# A helix-and-strand minibinder against a Conexibacter DUF1508 protein

The target is a DUF1508 domain-containing protein from Conexibacter, possibly just one domain of it.

Target sequence: MEEELPTFSYVIEPLPPSQLGRRWRWQLYRGERLLAAGWHYGQRQALGALRTATSRALHELAGIVALRPERATTEGRFAAGLTVQLTCGELRCILAPRLEPTAAAARSA

Starting design: MLSAEELFYALEDLADEIQKKNKGKIVSAFYYGDRLAIIEKENGKIKVIYLTEEQAKDYLDYFLSQ

The two are predicted to dock like this:
Amino acid sequence: MEEELPTFSYVIEPLPPSQLGRRWRWQLYRGERLLAAGWHYGQRQALGALRTATSRALHELAGIVALRPERATTEGRFAAGLTVQLTCGELRCILAPRLEPTAAAARSA
Amino acid sequence: MLSAEELFYALEDLADEIQKKNKGKIVSAFYYGDRLAIIEKENGKIKVIYLTEEQAKDYLDYFLSQ
Repeated sequence: MEEELPTFSYVIEPLPPSQLGRRWRWQLYRGERLLAAGWHYGQRQALGALRTATSRALHELAGIVALRPERATTEGRFAAGLTVQLTCGELRCILAPRLEPTAAAARSA
Repeated sequence: MLSAEELFYALEDLADEIQKKNKGKIVSAFYYGDRLAIIEKENGKIKVIYLTEEQAKDYLDYFLSQ
């Protein structure tokens, strides 16, 4: 039996600015289930937190307890809006932007 | 009782007020599963502080009471 790479989806978006600065919200989903969410001052740092949360979710999906967080790497550039393949040791997954209204609209049309 | 997700979003709404009381040390917060955490940066060092449900509720109650 062949297994496809597991797929997670994400949201990354700015929160309203405040006197203390601008926070960036991130969310990690598997299908329709929200697995994790957070915020960070700085978009790059929020993407980093998202990578870390995805690595943890990937290990849990595989049934592996990591004694130490493994660094997660991506195939190529990881930026908001991009689909990437994330690698953590021997584990791999797809991390894609969450489906946009365009996909839902296409189904409705 | 509020779930970790519900507590996280409630605290997200109050983040600016919480941060003022913490003198700007909090750089991030997140939840994963049923665990809530804040990330502080102090003296160039990053510290992850996991909050119990009770601790998260105490933060929320404090800031809602002013």

The 66-residue binder pairs its first strand with the target strand running through A37 and W39, while its first helix lies across target L15, R23, R25 and W39. Binder Y32 reaches a target helix. All structures and binding effects here are computed, not measured. Each variant is compared with the parent sequence, the best design so far, and a mutation is carried forward only where stated.

## 1. R35F

Binder R35, in the second strand, has no steady contact with the target. With phenylalanine there, predicted binding is about the same. The ring only grazes target R56, apparently too little to matter.

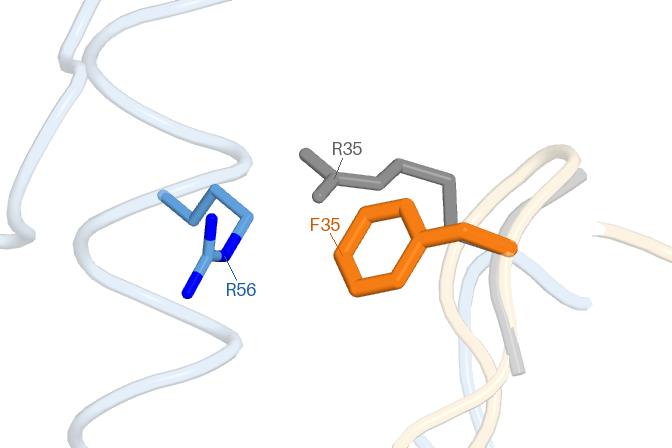
R35F near target R56, with the old side chain gray, the new one orange and target residues blue. Throughout, dashed lines are the polar contacts of just the one model drawn; the text follows the consensus of the predictions, so the two can differ.

## 2. V27A

In the first strand, binder V27 rests against target H40 and makes backbone hydrogen bonds to H40 and Y41. The alanine variant underperforms badly in silico, with no reliable bound pose. Valine's branched side chain favors strand geometry, so removing it may loosen the pairing as well as the packing.

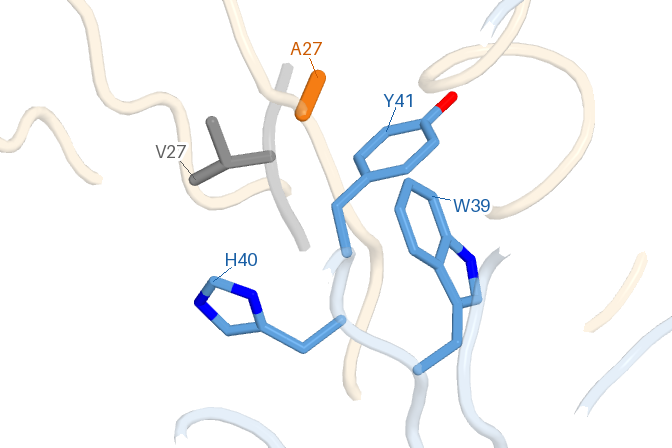
V27A laid onto the parent's pose, with target W39, H40 and Y41.

## 3. D16R

Binder D16, in the first helix, hydrogen-bonds to target S18. Arginine is expected to make a much weaker binder, and the complex cannot be modelled with confidence. A long, positive side chain may be unwelcome so near target R23.

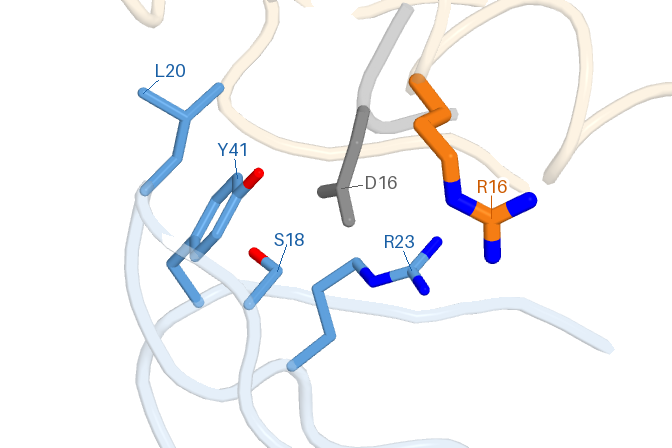
D16R with target S18, L20, R23 and Y41.

## 4. F8Y

From the same helix, binder F8 lies over target A37, G38 and W39. Tyrosine leaves the prediction essentially level. It keeps that packing and adds hydrogen bonds to the backbone of target G38 and W39, which perhaps only repay the cost of taking its hydroxyl out of water.

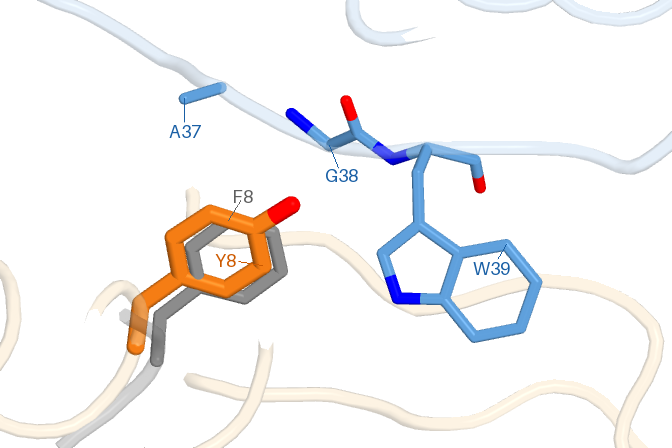
F8Y with target A37, G38 and W39.

## 5. R35K

Lysine replaces binder R35, which has no lasting partner on the target. The variant performs much like the parent sequence in silico. Lysine finds no partner either, suggesting that this position lies outside the working interface.

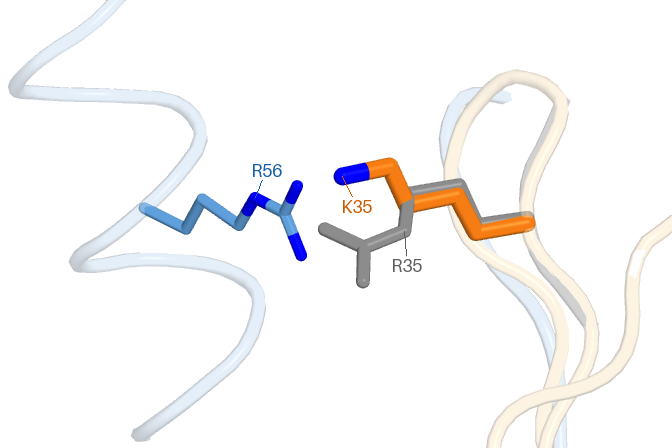
R35K near target R56.

## 6. Q19M

Binder Q19, in the first helix, leans on target L20. The methionine variant comes out behind in the prediction. It touches target L20 and Y41, but binder I26 loses target W39, and binder V27 loses its packing and hydrogen bond with target H40. The hydrophobic replacement seems to unsettle the neighboring loop and strand.

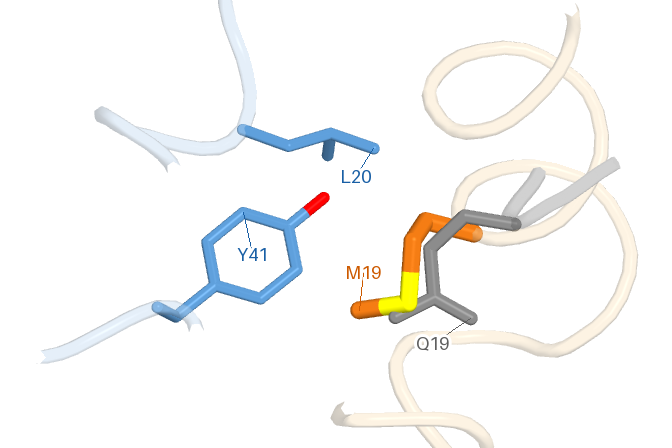
Q19M with target L20 and Y41.

## 7. E12R

Binder E12, in the first helix, forms a salt bridge with target R25, has a backbone hydrogen bond with R23, and sits against target L15 and W39. Arginine falls far behind in the prediction and yields no dependable pose. Reversing the charge probably trades the salt bridge for repulsion.

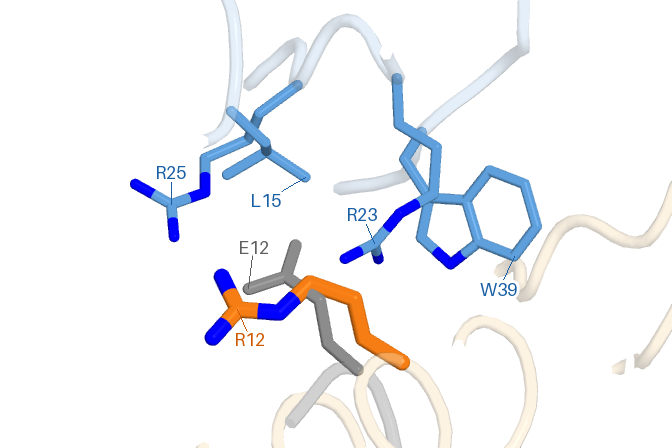
E12R laid onto the parent's pose, with target L15, R23, R25 and W39.

## 8. F30Y

Binder F30, in the first strand, meets target W26. Tyrosine brings no clear change in predicted binding. The ring still meets W26, and although binder A15 loses touch with target R23 and binder Y32 with target A57, the hydroxyl appears tolerated.

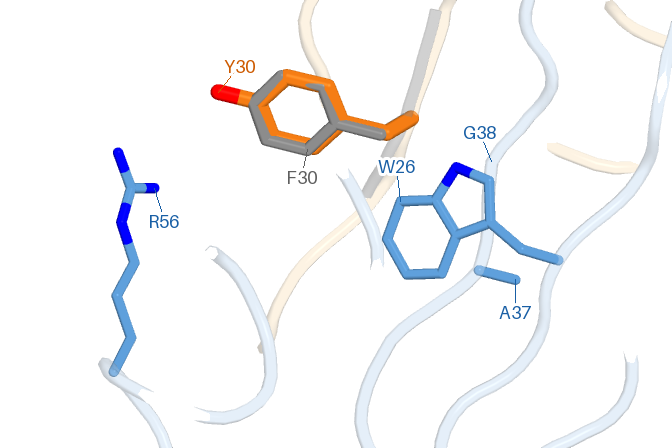
F30Y with target W26, A37, G38 and R56.

## 9. E12A

Alanine replaces binder E12, the residue that pairs with target R25 and contacts target L15, R23 and W39. This is expected to be a far weaker binder, again without a trustworthy pose. Since a small, neutral residue also fares poorly, the glutamate's own charge and reach probably matter, beyond simply avoiding repulsion.

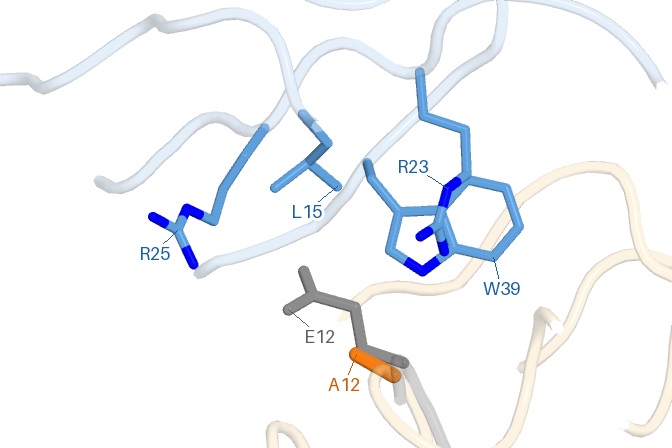
E12A with target L15, R23, R25 and W39.

## 10. A15L

Binder A15, in the first helix, touches target R23. The leucine variant outperforms the parent sequence by a wide margin in silico. Leucine keeps the R23 contact and extends to target W39, probably filling space beside the indole ring while still suiting the helix. A15L joins the parent sequence.

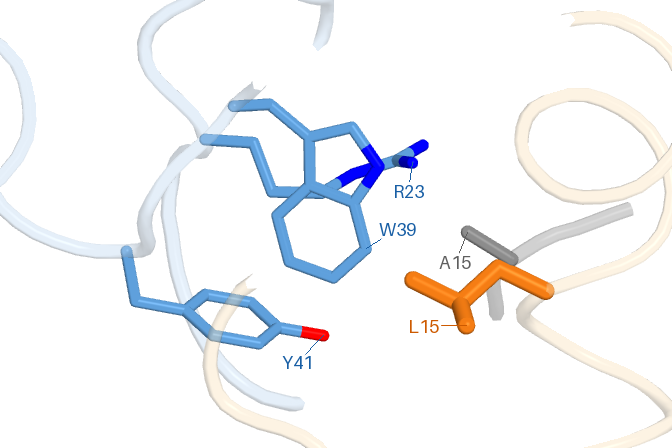
A15L with target R23, W39 and Y41.

## 11. A29W

Binder A29, in the first strand, pairs backbones with target W39 and also packs against it. With tryptophan, the design comes out far behind in the prediction. Both interactions persist, and binder Y9 gains a contact with target L34, so the contacts do not explain the drop. Crowding is one possibility.

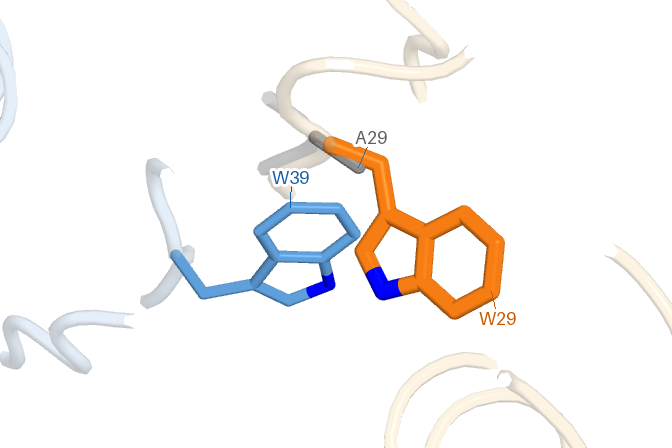
A29W with target W39.

## 12. F30H

Histidine replaces binder F30, whose ring lies against target W26. The variant is expected to be a stronger binder. Histidine retains that contact, and binder E12 regains packing with target W39. A smaller ring may let the interface settle more closely, which tyrosine would not, though the contacts offer only a hint. F30H is carried forward alongside A15L.

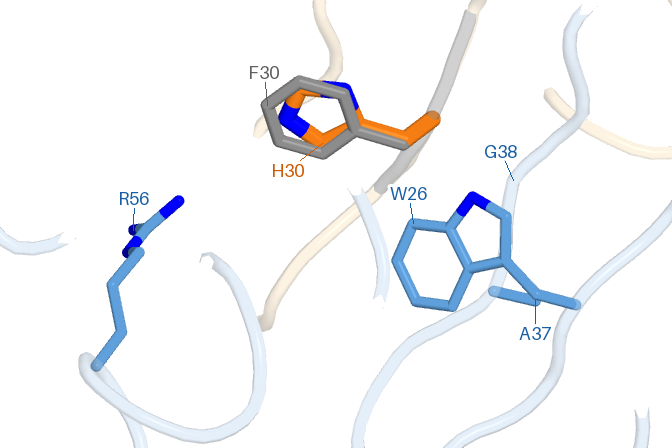
F30H with target W26, A37, G38 and R56.

## 13. A29G

Glycine removes the methyl group that binder A29 holds against target W39. The variant underperforms heavily in silico. Backbone pairing survives, but the packing disappears, and glycine's flexibility may also weaken the strand. Together with A29W, this suggests a space closely matched to a small side chain.

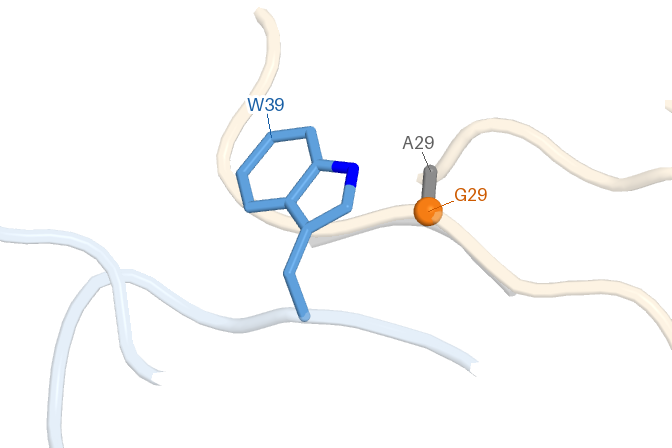
A29G with target W39.

## 14. D16P

In the current parent sequence, binder D16 only brushes target S18. Proline is expected to give a weaker binder. It makes no steady contact, and binder E12 loses its backbone hydrogen bond with target R23. Proline probably distorts the helix and, like arginine, removes a negative charge near R23.

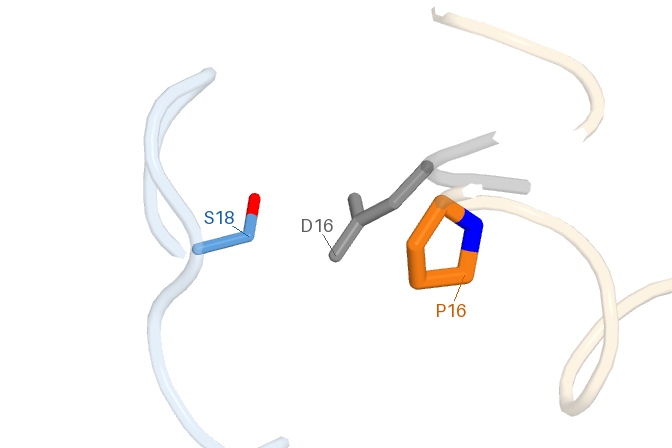
D16P with target S18.

## 15. Q19E

Binder Q19 now hydrogen-bonds to target Y41 as well as leaning on L20. Glutamate comes out behind in the prediction.

It keeps both contacts and adds hydrogen bonds to target S18 and the L20 backbone, plus a salt bridge with R23. Binder D16 also pairs with R23, and binder V27 picks up Y41 packing. However, binder E12 loses its R23 hydrogen bond and its W39 packing. As with methionine, local gains seem to come at the expense of more valuable contacts elsewhere.

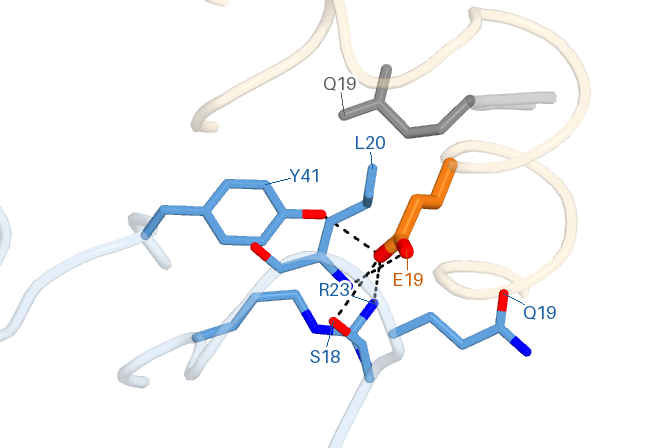
Q19E with target S18, Q19, L20, R23 and Y41.

## 16. S28D

Binder S28, in the first strand, hydrogen-bonds to the backbone of target W39 and lies against H40. The aspartate variant underperforms by a large margin in silico. It still touches H40, but the hydrogen bond is gone. Unlike serine's hydroxyl, a carboxylate cannot donate a hydrogen bond, and its charge is probably costly to bury here.

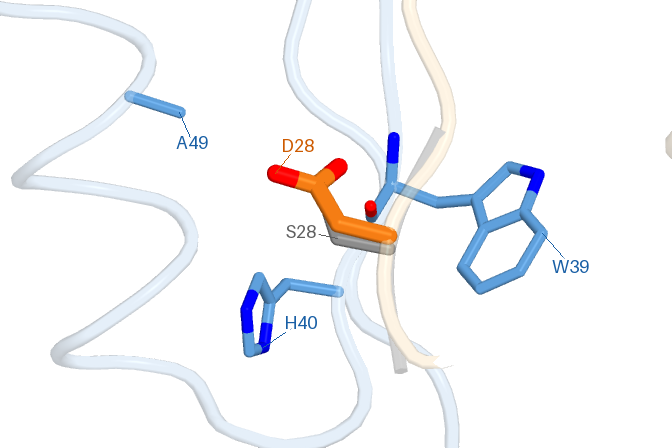
S28D with target W39, H40 and A49.

## What this target wants from a binder

The best design is A15L+F30H, expected to be a much stronger binder than the starting design, with a confidently modelled interface.

Final design: MLSAEELFYALEDLLDEIQKKNKGKIVSAHYYGDRLAIIEKENGKIKVIYLTEEQAKDYLDYFLSQ

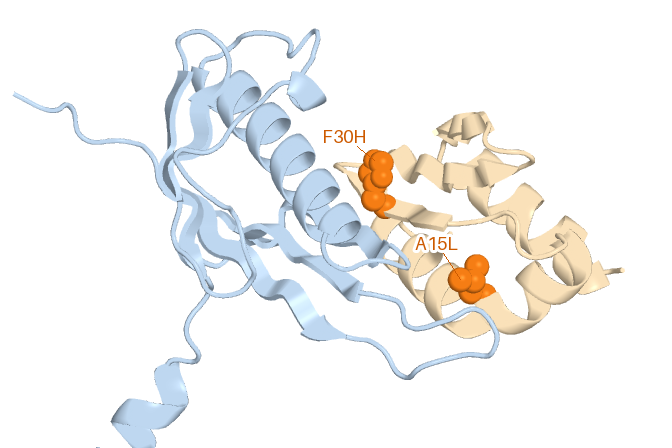
The whole complex, with the target pale blue, the binder pale orange and the side chains changed by A15L+F30H as orange spheres.

The predictions favor a binder that pairs a strand with target A37, W39 and Y41 and surrounds W39 with well-fitted side chains. On that strand, they favor valine at binder position 27, a small hydrogen-bond donor at 28, alanine at 29 and histidine at 30, against target W26. Binder Y31 continues the pairing and Y32 meets the target helix from A53 to E60, though neither was varied.

On the binder's helix, the preferred residues are phenylalanine or tyrosine at 8, glutamate at 12 for target R25, leucine at 15 for target R23 and W39, aspartate at 16 and neutral glutamine at 19. Binder position 35 tolerates both replacements tried.

The predictions argue against arginine at binder 12 or 16, proline at 16, aspartate at 28, trimming the side chains at 12, 27 or 29, and adding bulk at 29. Extra contacts at the edge appear to be a poor trade when they disturb those around target W39.